Interviewer: The target is an HMA domain-containing protein from Poaceae, possibly a single domain of it.

Target sequence: MSDKFYRMTVRMSIDCNGCYKRIRRVLLQMQEDLDSHLIDRKQQRVSVCGAFVPQDVAIKLRNKANRRVEILEIKEIDAGDGHRP

Starting minibinder: QGPLAEFPIRAKQSEEEMEEILKEVYKKYKDKVNIKMSKEEEEEDGVNAFSFSIFSDKDIDEDEFFAIMKEIKRELEELLEELEEEEEEEEEQ

Co-folded model of the target and the binder:
């Protein structure tokens, strides 16, 4: 019914290449939930976009990556019109 | 290194075919972002898992960055849909 598209930003520990690769692989495996992701290693942040329920994705990410996930922001994204270059 | 965004696409195309498709889409965005493709692994029945990494050397707003990525993914998927030869029966009909 509601096809809301969200961008959710979380904080996760990404201190090494191994940590980065593990988180990246988990995110790519969650493609039923996620349209895309963004990893910012300097800020220790991960953003995910898609038509999902934020709570469910946060829980799934925590379980699959086996590390703390702190939700920082949830934004509803208006595709195509709400943003200009 | 700044933020890196990625999205996956599963497709039967070879890595070379996907590279050609990516080059066509990338021309439109080369002044805004950089795109890298990698083939992760074959999943099943010859379907390949590709990931497309997008990053910018310029200061770019996160909302704009995700919007560009969404457009790139859409364009790639549209071209792939046009090329889906398996949905057309070429053998005895």
């Amino acid at each position: 019914m509601s096809d809301k598209f969200y961008r959710m930003t979380v904080r996760m520990s990404i201190d090494c290449n191994g940590c980065y690769k593990r988180i990246r692989r988990v995110l790519l495996q969650m493609q039923e939930d996620l349209d895309s992701h963004l990893i910012d290693r300097k800020q220790q942040r991960v953003s995910v976009c898609g038509a999902f329920v934020p709570q469910d994705v946060a829980i799934k990410l925590r379980n699959k990556a086996n590390r703390r996930v702190e939700i920082l922001e949830i934004k509803e994204i208006d595709a195509g019109d709400g943003h200009r270059p | 290194q700044g933020p890196l965004a990625e999205f996956p696409i599963r497709a039967k195309q070879s890595e070379e075919e996907m590279e050609e498709i990516l080059k066509e889409v990338y021309k439109k965005y080369k002044d805004k972002v950089n795109i890298k493709m990698s083939k992760e692994e074959e999943e099943e029945d010859g379907v390949n898992a590709f990931s497309f990494s997008i990053f910018s050397d310029k200061d770019i707003d996160e909302d704009e960055f995700f919007a560009i990525m969404k457009e790139i993914k859409r364009e790639l998927e549209e071209l792939l849909e046009e090329l889906e030869e398996e949905e057309e029966e070429e053998e005895e009909q």

Designer: None of these binders has been made or tested, so all structures and binding outcomes are predictions.

Interviewer: The first trial changes the binder's A to L at position 5 and D to K at 31. A5, in the first strand, rests against target L38; D31, in the first helix, has no lasting target contact.

Designer: The result is far superior by the score and becomes the best design so far. L5 still meets target L38, while K31 makes no regular contact. Leucine plausibly covers that hydrophobic side chain better than alanine, though either substitution could contribute.

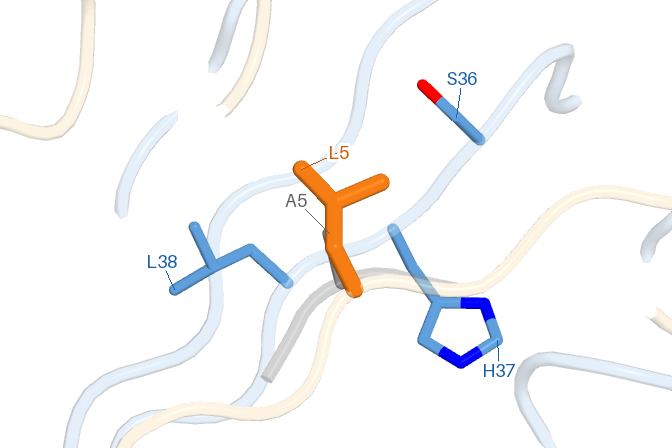
Binder A to L at position 5 beside target S36, H37 and L38, with the old side chain gray, the new one orange and target residues blue. Dashes in these pictures mark polar contacts in a single prediction; the text follows the consensus of the predictions, so the two can differ.

Interviewer: Keeping both, what about P to A at position 3 and A to P at 67? Binder P3 touches target D40; A67, in the second helix, has no stable contact.

Designer: That is far inferior by the score. A3 touches target L38 instead, and P67 stays out of contact. Proline lacks a backbone NH, so it may disturb this target-facing helix.

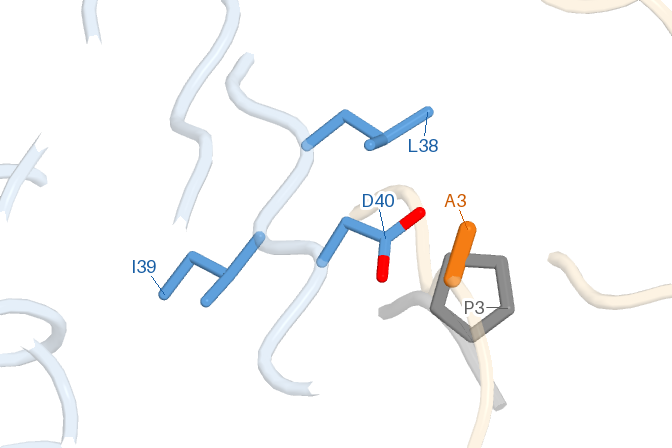
Binder P to A at position 3, with target L38, I39 and D40.

Interviewer: Next come L to F at position 4, L to K at 5 and F to L at 7. Binder L4 forms a backbone hydrogen bond with target I39, L5 contacts target L38, and F7 contacts target S36.

Designer: By the score, it is far inferior, and no reliable binding arrangement emerges. Charged lysine beside the target's L38 is one possible cause.

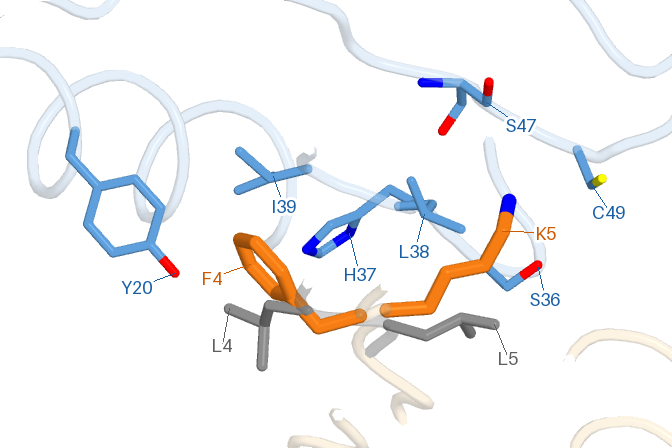
Binder L to F at 4 and L to K at 5, overlaid on the earlier pose, near target Y20, L38 and I39.

Interviewer: And E to T at position 6, F to Q at 66 and K to H at 73? Binder E6 forms a salt bridge with target R24 and hydrogen bonds with H37. F66 nestles against target R7, L38, S47 and C49, while K73 grazes target D35.

Designer: This variant scores as far inferior. T6 keeps the backbone bond to target H37 but loses R24, Q66 only brushes target R7 and L38, and H73 has no lasting contact. Losing both a charge pair and aromatic packing probably hurts.

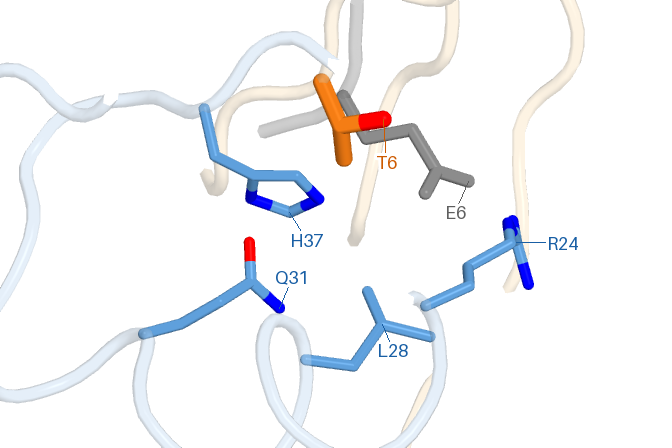
Binder E to T at position 6, with target R24, Q31 and H37.

Interviewer: What of E to N at position 62 and K to L at 70? Binder E62 pairs with target R7 and hydrogen bonds to S47; K70 lies against target H83.

Designer: The score makes it far inferior. N62 merely skims target R7 and L38, and L70 skims target F5 and D35. Shorter, neutral asparagine cannot form the salt bridge, which may explain part of the drop.

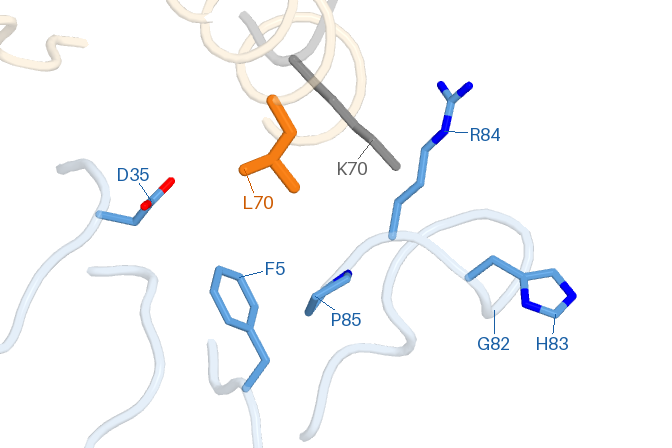
Binder K to L at position 70, with target F5, D35 and H83.

Interviewer: Suppose L to F at position 4 accompanies K to E at 70, where the binder meets the target's I39 backbone and H83, respectively?

Designer: Far inferior by the score. F4 keeps the backbone bond and adds contact with target Y20, while E70 just grazes target R84. The charge reversal or phenylalanine's bulk could outweigh that extra aromatic contact.

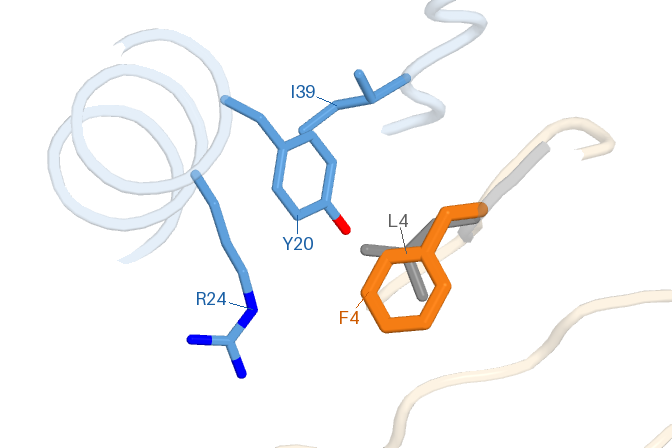
Binder L to F at position 4, with target Y20, R24 and I39.

Interviewer: Now take L to T at position 5, S to Y at 51 and F to D at 66. Binder L5 and F66 both contact target L38; S51, in the third strand, brushes target L28.

Designer: The combination is far inferior by the score, with no dependable placement. Smaller, polar side chains at 5 and 66 likely strip away the hydrophobic cover around target L38.

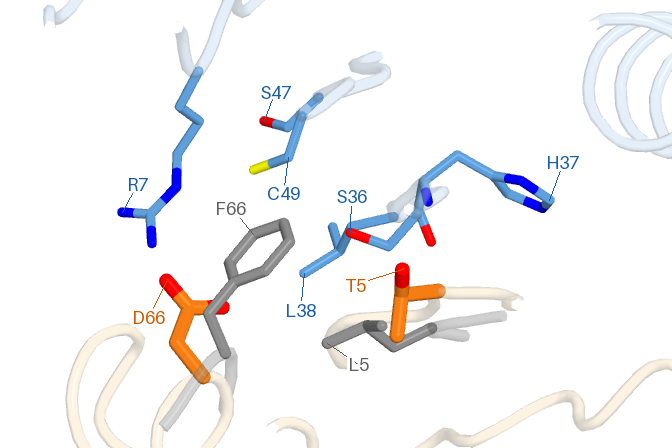
Binder F to D at 66 and L to T at 5, overlaid on the earlier pose, near target R7, L38 and C49.

Interviewer: How about P to S at position 3, L to R at 5 and E to H at 40? Binder P3 touches target D40 and L5 touches target L38; E40, in the second strand, has no persistent contact.

Designer: It comes out far inferior by the score, and its position on the target is uncertain. Like lysine and threonine, arginine may be too polar for binder position 5, though none is tried alone.

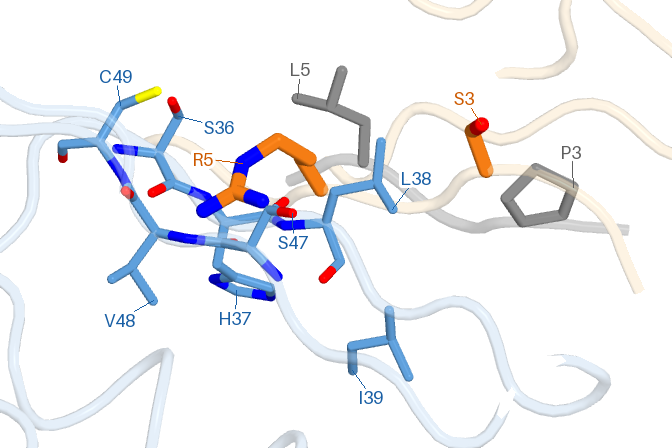
Binder L to R at 5 and P to S at 3, overlaid on the earlier pose, near target H37, L38 and I39.

Interviewer: Another trial has P to Y at position 3, E to Q at 6 and D to E at 63. Binder P3 meets target D40, E6 engages target R24 and H37, and D63 forms salt bridges with target R7 and K75.

Designer: This scores as far inferior, without a trustworthy complex. Glutamine keeps glutamate's shape but not its charge, so weaker attraction to target R24 is one suspect.

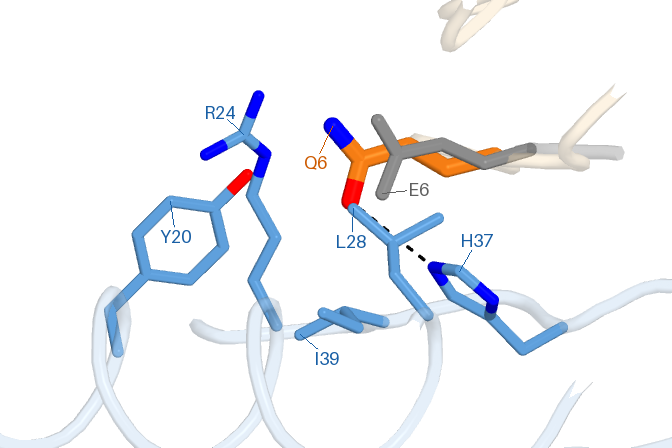
Binder E to Q at position 6, with target Y20, R24 and H37.

Interviewer: What if D to E at position 63, the partner of target R7 and K75, comes with Q to G at 1? Binder Q1, in a loop, grazes target K42.

Designer: The pair is inferior by the score. G1 still grazes target K42, but E63 only brushes R7 and K75. The charge is unchanged, which suggests aspartate's shorter reach suits those salt bridges.

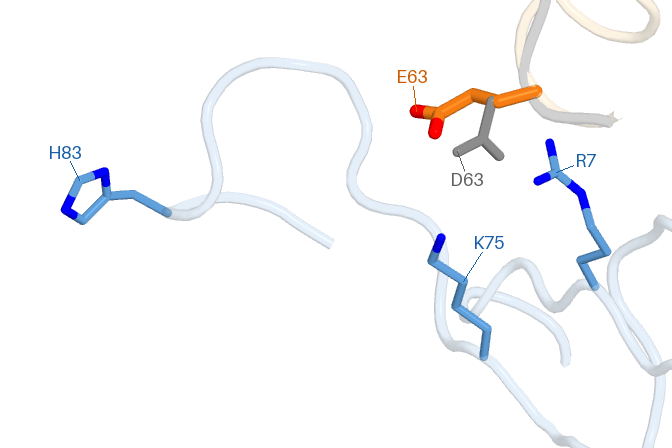
Binder D to E at position 63, with target R7, K75 and H83.

Interviewer: Consider E to I at position 6 and F to Q at 65. Binder E6 engages target R24 and H37, and F65 leans on target L38.

Designer: By the score, that is far inferior; the prediction settles on no clear arrangement. It puts a hydrocarbon where a charge pair was and a polar group against leucine, both plausible mismatches.

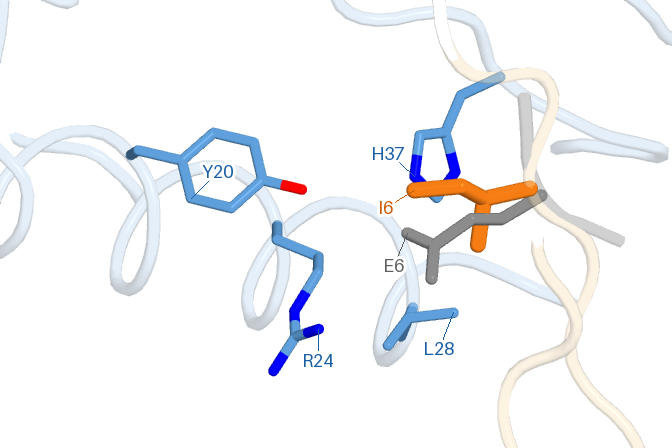
Binder E to I at position 6, with target R24, L28 and H37.

Interviewer: And P to K at position 3, P to S at 8 and E to W at 62? The binder's prolines touch target D40 and Q31, respectively, and E62 bonds with target R7 and S47.

Designer: The score marks it far inferior, and the docking is unreliable. Bulky, uncharged tryptophan may fit poorly beside target R7, but the causes cannot be separated.

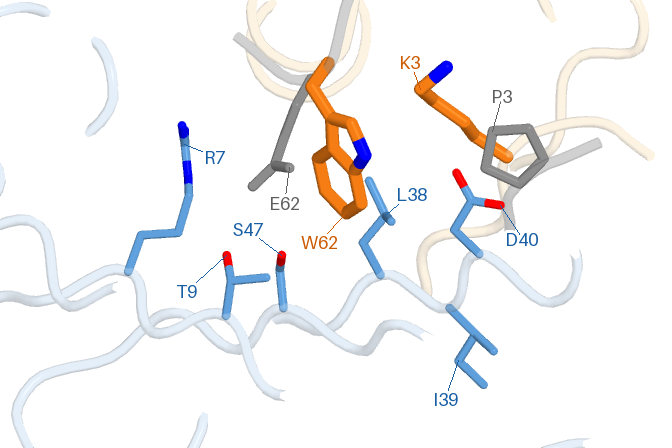
Binder E to W at 62 and P to K at 3, overlaid on the earlier pose, near target R7, D40 and S47.

Interviewer: The next trial has D to Y at position 63, K to E at 70 and K to W at 73. These helix residues meet target R7 and K75, target H83 and, faintly, target D35, respectively.

Designer: It is far inferior by the score, with no convincing placement. All three charges are removed or reversed, which probably spoils the helix's electrostatic match.

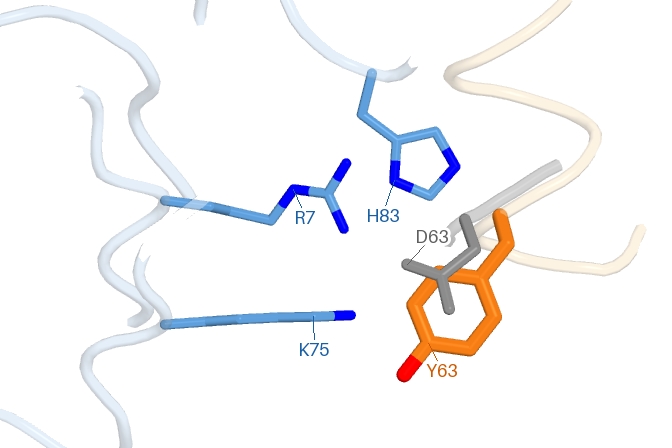
Binder D to Y at position 63, overlaid on the earlier pose, near target R7, K75 and H83.

Interviewer: What happens with P to I at position 3, beside target D40, and L to K at 4, whose backbone bonds to target I39?

Designer: The variant scores as far inferior. Yet I3 touches both L38 and D40 on the target, and K4 keeps the backbone bond. The contacts don't explain the drop, though lysine near the target's positive R24 might be unfavorable.

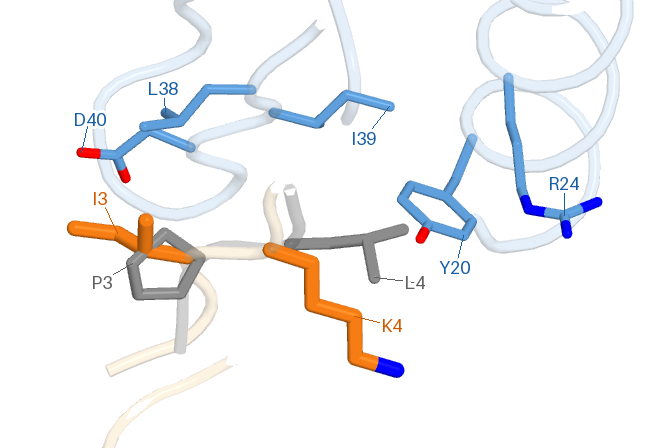
Binder L to K at 4 and P to I at 3, with target R24, L38 and D40.

Interviewer: Then there are Q to S at position 1, P to M at 3 and E to N at 77. Binder Q1 skims target K42, P3 touches target D40, and E77, in the second helix, makes no regular contact.

Designer: Superior by the score, this becomes the best design so far. M3 contacts target L38 and D40, and binder G2 gains a backbone hydrogen bond with target R41. S1 still skims target K42, and N77 stays out of contact. Flexible methionine may let the strand pairing extend, but no substitution is isolated.

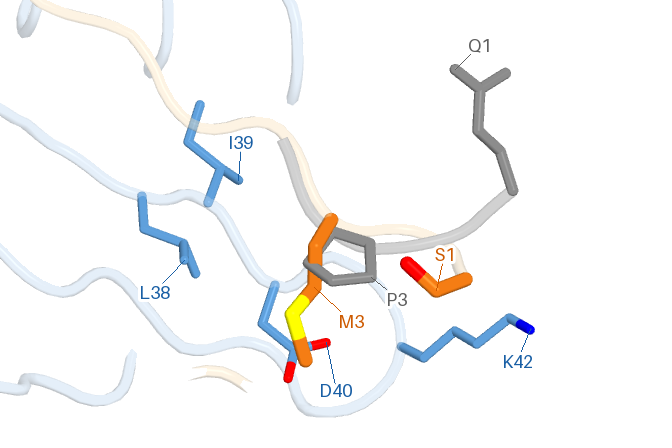
Binder P to M at 3 and Q to S at 1, with target L38, D40 and K42.

Interviewer: Building on those three, what about S to R at position 1, M to F at 3 and E to Q at 6? Binder S1 brushes target K42, M3 contacts target L38 and D40, and E6 engages target R24 and H37.

Designer: That is far inferior by the score, with no credible pose. Again, an aromatic at 3 and a neutral residue at 6 arrive together, so either might be responsible, as might arginine near target K42.

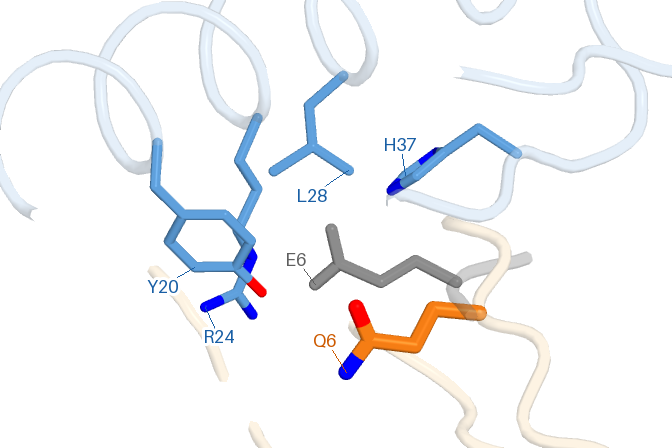
Binder E to Q at position 6, with target R24, L28 and H37.

Interviewer: And S to D at position 1, E to V at 6 and F to Y at 66? Binder S1 grazes target K42, E6 engages target R24 and H37, and F66 sits against target R7, L38, S47 and C49.

Designer: The score rates it inferior. D1 still grazes target K42, V6 keeps H37 but loses R24, and Y66 loses S47. Binder G2 also loses its backbone bond, and F65 its contact with target L38. The missing charge and added hydroxyl may both unsettle the fit.

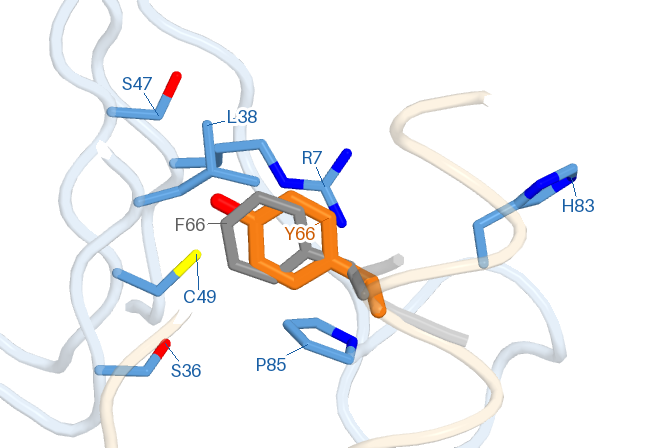
Binder F to Y at position 66, with target R7, L38, S47 and C49.

Interviewer: Which design is best overall?

Designer: The one carrying S1, M3, L5, K31 and N77. It is far superior to the start by the score, with a confidently predicted interface.

Final sequence: SGMLLEFPIRAKQSEEEMEEILKEVYKKYKKKVNIKMSKEEEEEDGVNAFSFSIFSDKDIDEDEFFAIMKEIKRELNELLEELEEEEEEEEEQ

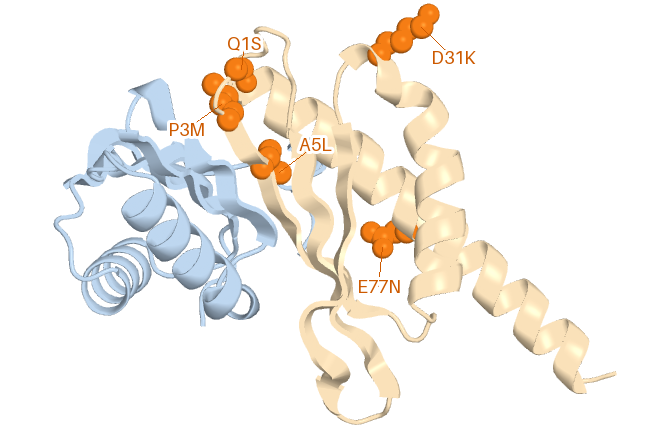
The whole final complex, with the target pale blue, the binder pale orange and side chains that differ from the start as orange spheres.

Interviewer: What does this target want from a binder?

Designer: The predictions favor a strand running along the target's own, with binder G2, L4 and E6 making backbone hydrogen bonds to target R41, I39 and H37. They favor hydrophobic cover for target L38, supplied by binder M3, L5, F65 and F66. Around that patch, they favor matched polar partners: binder E6 for target R24, D63 for target R7 and K75, E62 for target S47, and the lysines at 70 and 73 for target D81 and D35.

Since substitutions always come in groups, the warnings are inferences. The predictions argue against polar residues at binder positions 5, 65 and 66, replacing L4, removing the acid at 6 or 62, lengthening the one at 63, and putting proline in the contacting helix.